Substitutions in a minibinder against a DUF992 domain-containing protein

The starting design was a 74-residue minibinder that rested three helices against the strands and loops of its target, a DUF992 domain-containing protein.

Target sequence: MMSPARFVLCGCLLVATNAAYADEGKFLQSFKGNFAGKGAVQVTTEAPTVSVSCTFKSDSTSSSLSLDGNCRGLILMSRAISAHLKTSGTRYSGVYVGSRTGPAQLNGSRSGNAINLAIRWAKPVNGNSVSQLTVEKKGTDGILLTVTDHDPKTGKNVVTSRIDLKRT

Starting binder sequence: MTEEEEIYNELKDAIENKGLTLKQLKIYFKAFQQYFKDFIENNPKLSKKKRKEQKRKLKYFKKAEKILLEIGAQ

In silico complex, binder last:
């Protein structure tokens, strides 16, 4: 049961309760803006690696991050991809859109300047039900996006997508 | 410049300057044709506009494969 008079006496407690969200909110705020850059993508583990050019629009709140992008590869291949994340502390959940398999679940956590996410595909991608997505903040103006897959033919983990973005 | 001329020039550049073979490019284009087919099938909640855009991209990659085969016949 709430009492207005008692809550006024606990001003320092309100500051303490906001500290963890302020840290994560400042981290998410560092992503806001428009970004562009280049990368390399391997569509399948059997296909050649191809250079891509991407543009991203990033938006955030104190507890959410959206990355909405378009990437152009060889000739006029423009793919819309997006990640929409929500956080509770340093734990993240959300949806990845742009896969040929349909929307995929994202789950993971932040460590340092990187959000490390498992992508759970609706159907296997490159023989994998799960891939790894890393969203890393690189200084004030950079974002690095990396997807890592398991190659069933070699038994090794391979980076199948790496996109280096800079604020425009 | 026409769309076909842009595709032709980019394919010639990929072969001549980026070290890609006709076989690798064929794999690439067939992979993306399948990508757009699957994307349309597996995203039934796409708006009519977005679905039409994806179908246009599928046709575009089929056209690009045709131009690639013409280059290979030279």
């Amino acid at each position: 049961m709430m009492s207005p008079a008692r809550f006024v006496l606990c001003g320092c407690l309100l500051v303490a309760t906001n500290a963890a969200y302020a840290d994560e909110g400042k981290f998410l705020q560092s992503f806001k803006g428009n970004f562009a850059g280049k990368g390399a993508v391997q569509v399948t583990t059997e296909a050649p690696t191809v250079s891509v050019s991407c543009t991203f629009k990033s938006d955030s709140t104190s507890s959410s991050l959206s990355l909405d992008g378009n990437c152009r590869g060889l000739i006029l291949m423009s793919r819309a991809i997006s990640a929409h994340l929500k956080t509770s502390g340093t734990r993240y959940s959300g949806v990845y859109v742009g896969s040929r398999t349909g929307p995929a679940q994202l789950n993971g956590s932040r460590s340092g300047n990187a959000i490390n996410l498992a992508i759970r595909w609706a159907k296997p991608v490159n023989g994998n039900s799960v891939s790894q997505l890393t969203v890393e903040k690189k200084g004030t103006d950079g974002i690095l996006l990396t997807v890592t897959d398991h190659d069933p033919k070699t038994g090794k983990n391979v980076v199948t997508s790496r996109i280096d973005l800079k604020r425009t | 410049m026409t769309e076909e001329e842009e595709i032709y020039n980019e394919l010639k550049d990929a072969i001549e300057n980026k070290g890609l073979t006709l076989k690798q490019l064929k794999i690439y284009f067939k992979a993306f044709q399948q990508y757009f087919k699957d994307f349309i099938e597996n995203n039934p909640k796409l708006s009519k506009k977005k679905r039409k855009e994806q179908k246009r991209k599928l046709k575009y990659f089929k056209k690009a494969e045709k131009i690639l085969l013409e280059i290979g016949a030279q």

Helix 2 made most of the contact, running from target P48 past V43 and R79 to the G98–T101 loop. Helices 1 and 3 met the target around its I75. All structures and binding effects described here were computed predictions, not measurements.

1. The first step was Q54->E in helix 3, where the glutamine had no steady contact with the target. The substitution tended to improve predicted binding and was kept. E54 found no steady partner in this model either, and binder Y60 lost its hydrogen bond to the backbone of target L76, so the contacts did not explain the gain.

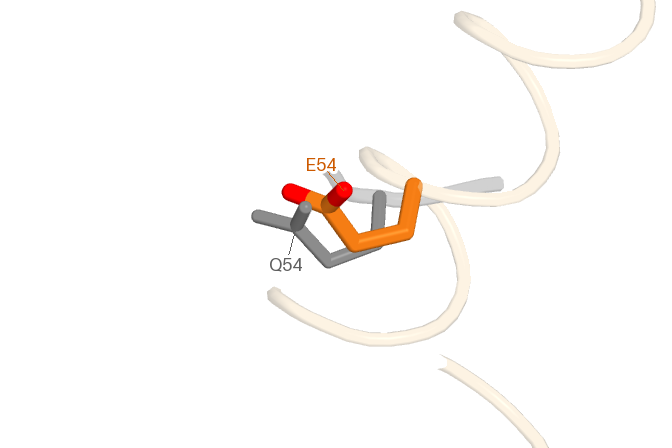
Q54->E, with the old side chain gray and the new one orange; target residues, blue in close-ups, were too distant to draw. Only one of the repeated predictions is pictured each time, with dashes for its possible hydrogen bonds; the text follows the consensus of the predictions, so the two can differ.

2. F29->L and F32->V came together in helix 2, where F29 had rested on target I75 and F32 on target V43, M77 and R79. For this binder, the pair greatly helped predicted binding, and both were carried forward. L29 only grazed I75, V32 retained M77, and binder Y35 also settled against M77. Smaller side chains may have let the helix seat better, though neither could be credited alone.

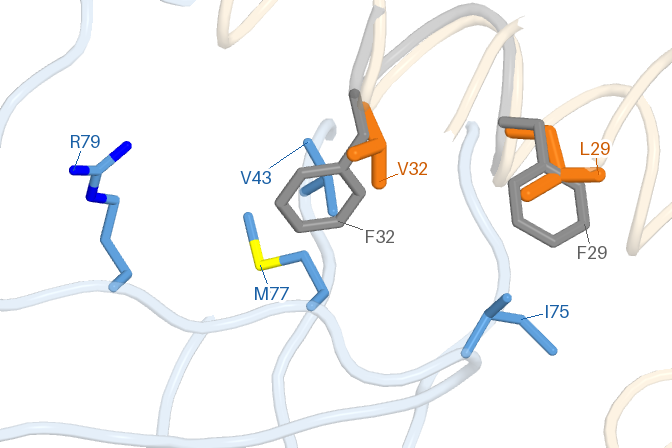
F29->L and F32->V with target V43, I75, M77 and R79.

3. F39->Y added a hydroxyl to a helix 2 ring that lay against target G98, S99 and R100. Given this substitution, the binder was expected to bind about as well as the best design so far, and F39 stayed. Tyrosine lost contact with S99 but kept G98, R100 and a backbone hydrogen bond to R100, suggesting that either ring could serve.

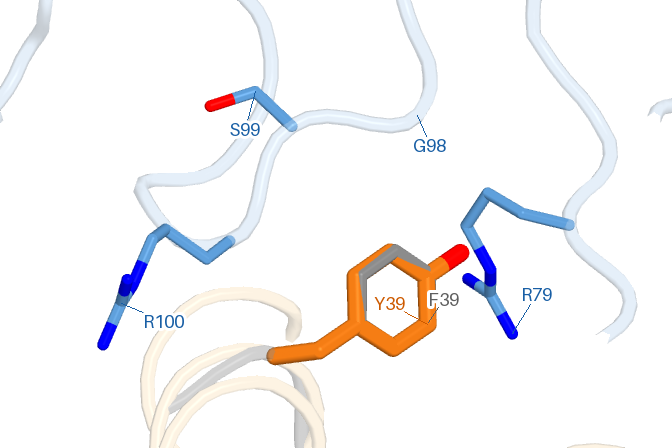
F39->Y with target R79, G98, S99 and R100.

4. F36->Q replaced a helix 2 ring that had leaned on target M77. Modelled binding improved, and the substitution was kept. Q36 hydrogen-bonded to target R79, while binder I27 and L29 gained packing against target P48 and I75, respectively. An amide probably suited the neighbourhood of the arginine better than a bulky ring did.

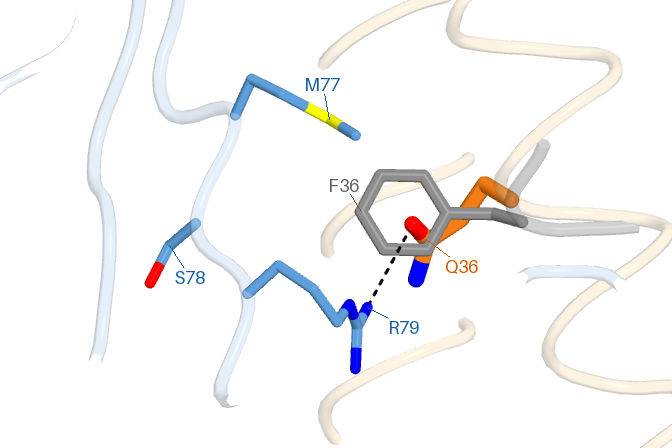
F36->Q with target M77, S78 and R79.

5. L20->E changed a leucine in the loop before helix 2 that had rested on target P48. For this binder, it severely hindered predicted binding and was dropped. E20 merely brushed target T49, and the likely cost was trading a nonpolar contact with proline for an unpaired charge.

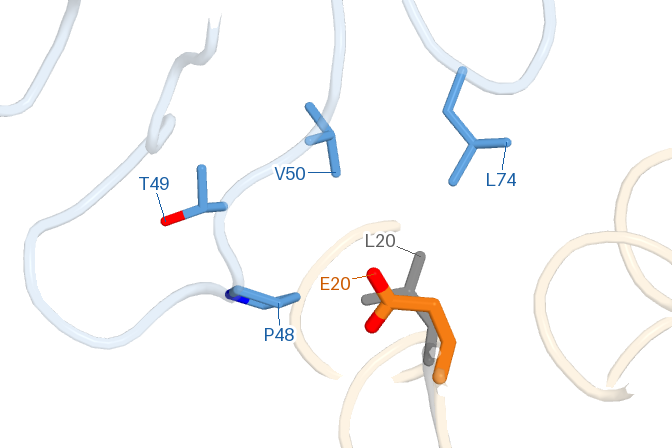
L20->E with target P48, T49, V50 and L74.

6. N43->R altered the loop after helix 2, where the asparagine had hydrogen-bonded to the backbone of target S99. With arginine, the binder was predicted to bind much the same, so N43 remained. R43 also bonded to that backbone, and its charge apparently added little.

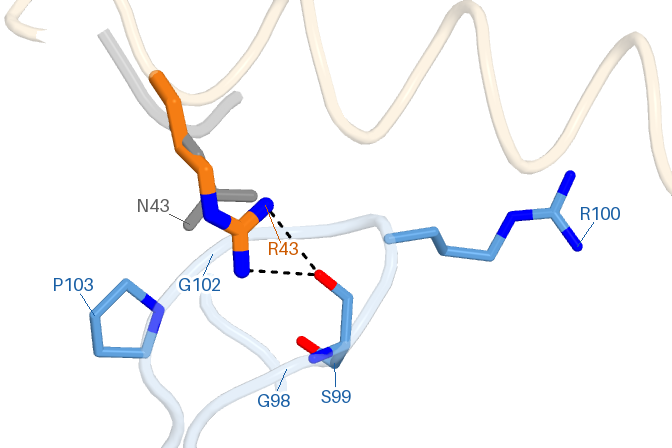
N43->R with target G98, S99, R100, G102 and P103.

7. L20->E was paired with E54->D. In the best design so far, L20 touched target P48, and E54 by now formed a salt bridge with target R79. The pair tended to worsen predicted binding and was not kept. Neither new residue held a steady contact. Since L20->E alone had fared even worse, the loss could not be pinned on the shorter acid.

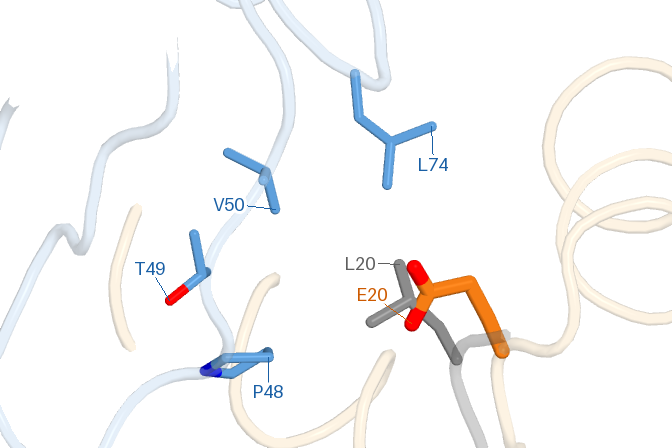
L20->E with target P48, T49, V50 and L74.

8. A31->R in helix 2 came with K57->E in helix 3. A31 had sat against target V43, and K57 had hydrogen-bonded to the backbone of target S78, near the like charge of R79. Together they sharply hindered modelled binding and were dropped. R31 formed a salt bridge with target E46, and E57 with target R79 and R100, but binder Y35 and Q36 lost their hydrogen bonds. The new charge pairs probably came at the expense of helix 2's close fit.

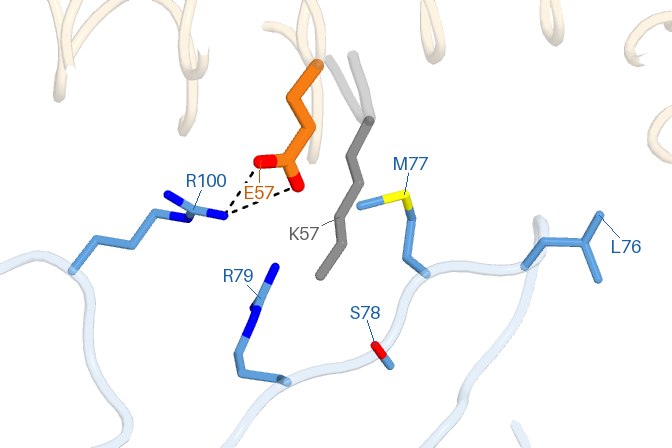
K57->E with target L76, M77, S78, R79 and R100.

9. L20->Q and E54->D again changed the partners of target P48 and R79. Given both, the binder was expected to bind worse, and neither was kept. D54 preserved the salt bridge, whereas Q20 only skimmed target P48, T49 and V50. This pointed to the missing leucine as the likelier cause.

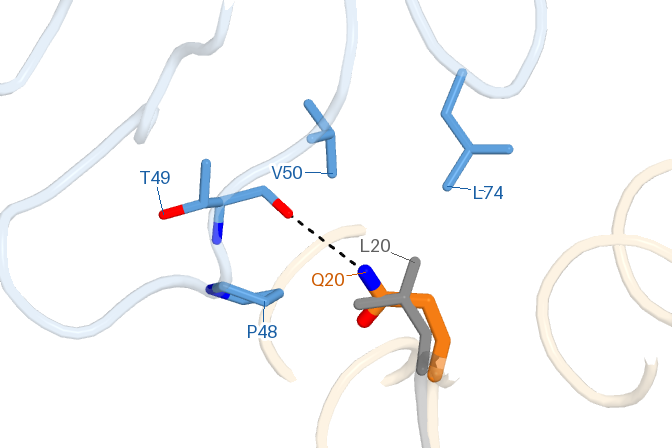
L20->Q with target P48, T49, V50 and L74.

10. F39->R removed the ring that now lay against target R79, G98 and R100. The substitution tended to worsen predicted binding and was set aside. R39 hydrogen-bonded to the G98 backbone but lost the packing, and its positive charge was probably unwelcome beside the target's arginines.

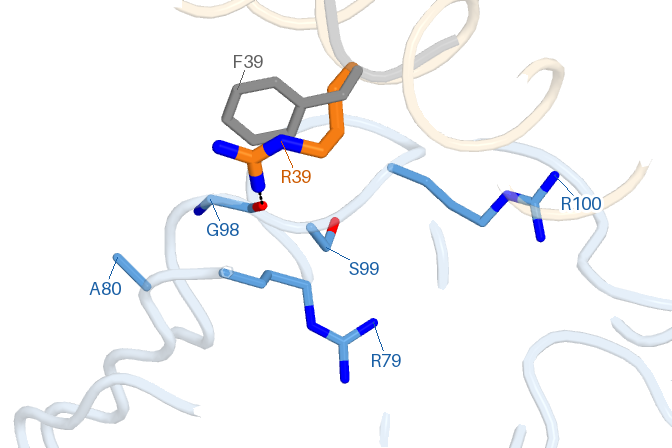
F39->R with target R79, A80, G98, S99 and R100.

11. F39->Q put an amide in place of the same ring. For this binder, it greatly hindered predicted binding, so F39 stayed. Q39 touched target R100 and bonded to its backbone, but binder N42 and N43 lost their hydrogen bonds to the backbone of that loop. The ring may have helped hold these neighbours in place.

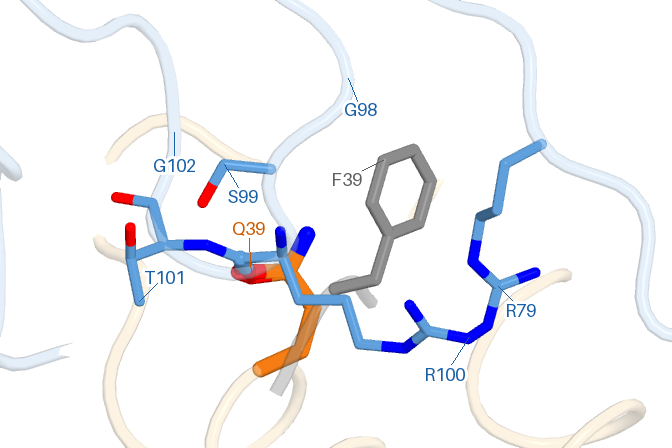
F39->Q with target R79 and G98 through G102.

12. Y28->F took the hydroxyl from a helix 2 tyrosine that nestled among target V43, P48, V50 and L74 and hydrogen-bonded to the L74 backbone. With this substitution, the binder was predicted to bind about equally well, and Y28 remained. F28 lost the bond but kept the packing and reached target M77, suggesting that the ring mattered most.

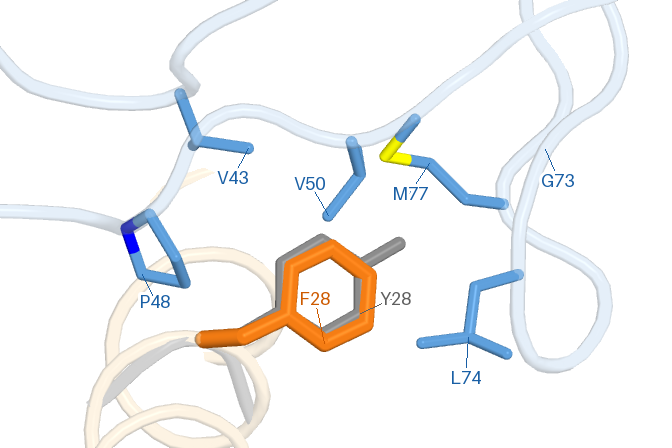
Y28->F with target V43, P48, V50, G73, L74 and M77.

13. Q34->K changed a helix 2 residue in only glancing contact with target R100. It tended to leave predicted binding alone and was not adopted. K34 was just as peripheral, probably too loosely engaged for its charge to matter.

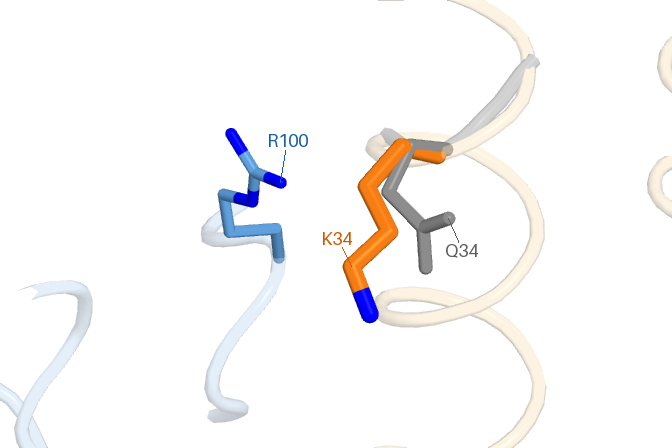
Q34->K with target R100.

14. L11->K in helix 1 accompanied L25->F in helix 2. L11 had pressed against target I75, and L25 had brushed target L74. For this binder, the pair hindered modelled binding and was dropped. K11 made no lasting contact, and F25 only grazed I75. Losing the leucine beside I75 was a plausible cause, though neither substitution was tried alone.

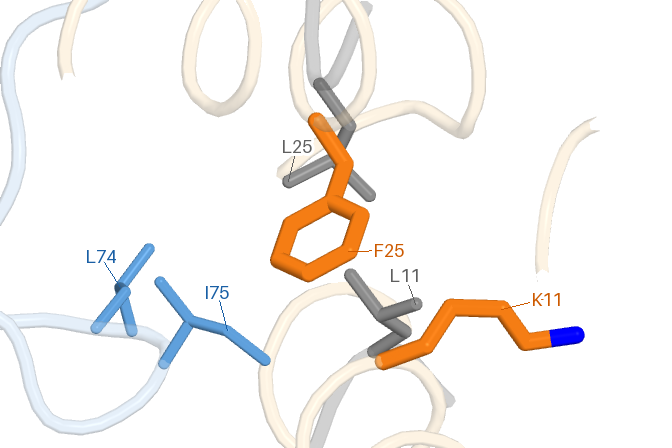
L11->K and L25->F with target L74 and I75.

15. A14->L in helix 1 was combined with K57->A. A14 had scarcely reached target L74, and K57 had bonded to the backbone of target S78. Given both, the binder was expected to bind much as before, and neither was kept. L14 packed against target L74 and I75, while A57 lost touch with the target and binder L20 left target P48. Gains and losses may have cancelled.

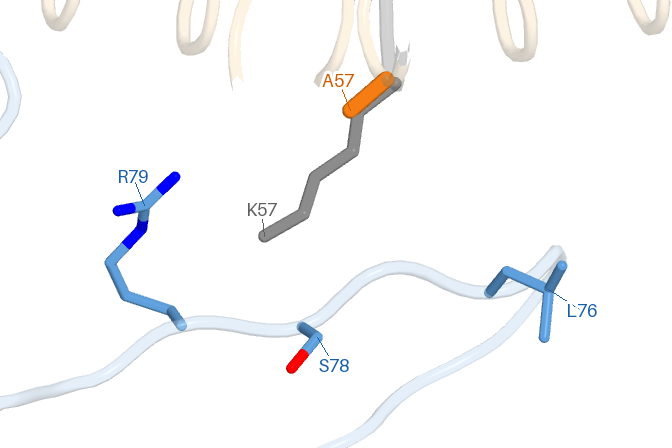
K57->A with target L76, S78 and R79.

16. Q36->K and E54->K replaced the hydrogen-bond and salt-bridge partners of target R79. Predicted binding worsened greatly, and both were discarded. K36 turned to target M77 and the S78 backbone, K54 had no steady partner, and binder D38 lost its salt bridge with target R100. Repulsion between the lysines and this arginine-rich patch was the likely reason.

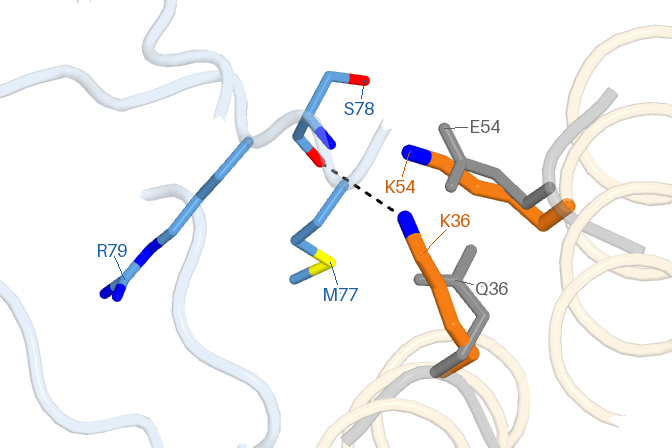
Q36->K and E54->K with target M77, S78 and R79.

17. D38->P replaced a helix 2 aspartate that lay against target R100 and formed a salt bridge with it. For this binder, it strongly hindered predicted binding and was dropped. P38 hardly reached R100. Besides removing the charge pair, proline probably strained the helix, since it lacks a backbone amide hydrogen.

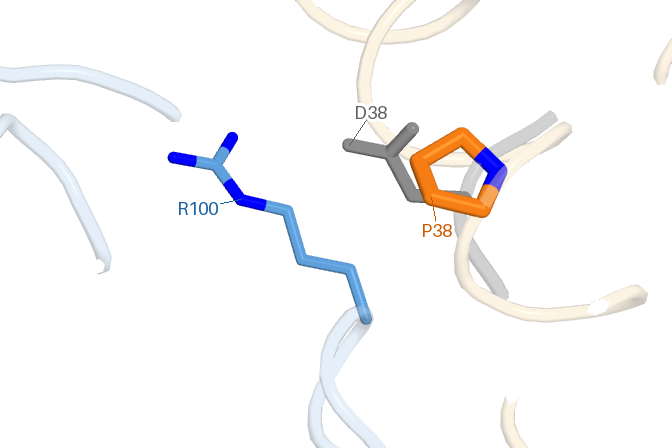
D38->P with target R100.

18. Q24->Y and F39->D changed opposite ends of helix 2, where Q24 had touched target P48 and F39 target R79, G98 and R100. With both, the binder was predicted to bind far worse, and neither was kept. Y24 added a hydrogen bond to the backbone of target T49 and D39 a salt bridge to R79, but binder L20 and Y28 came off P48. The result fitted the earlier costs of losing the ring at 39, although crowding by Y24 may have contributed.

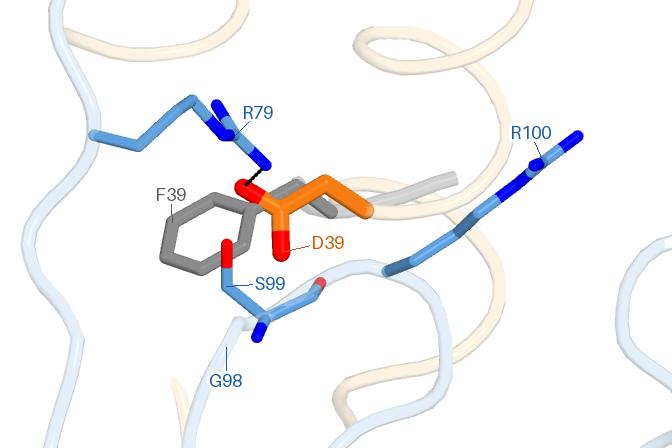
F39->D with target R79, G98, S99 and R100.

The best design overall was the one from step 4, carrying F29->L, F32->V, F36->Q and Q54->E. It was predicted to bind far better than the start, and its interface was modelled with confidence.

Final binder sequence: MTEEEEIYNELKDAIENKGLTLKQLKIYLKAVQQYQKDFIENNPKLSKKKRKEEKRKLKYFKKAEKILLEIGAQ

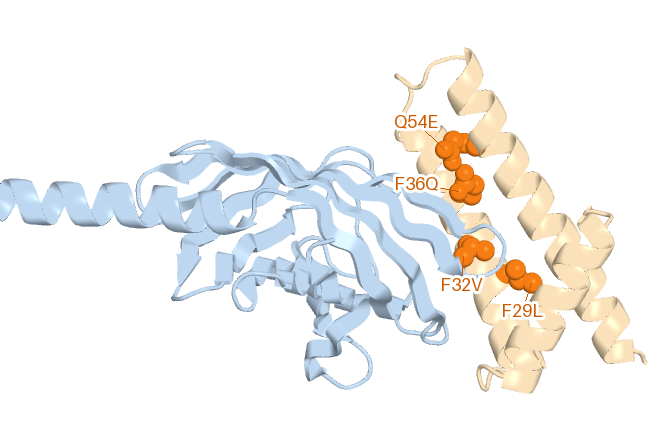
The final complex, with the target pale blue, the binder pale orange and side chains that differ from the start as orange spheres.

Over the target's V43, P48 and L74–M77, the predictions favored close-fitting nonpolar side chains. On the binder, that meant leucine at 20, tyrosine or phenylalanine at 28, the smaller L29 and V32 as a pair, and probably leucine at 11. Binder Y35, Y60 and F61 also covered this surface but were never varied. Around target R79 and R100, the predictions favored an aromatic ring at binder position 39, glutamine at 36, and acids at 38 and 54.

They disfavored polar replacements for binder L20, non-aromatic residues at 39, proline at 38, and lysines at 36 and 54 together. Positions 34 and 43 tolerated a positive charge without benefiting. New salt bridges did not rescue predicted binding in variants that also lost established packing or hydrogen bonds.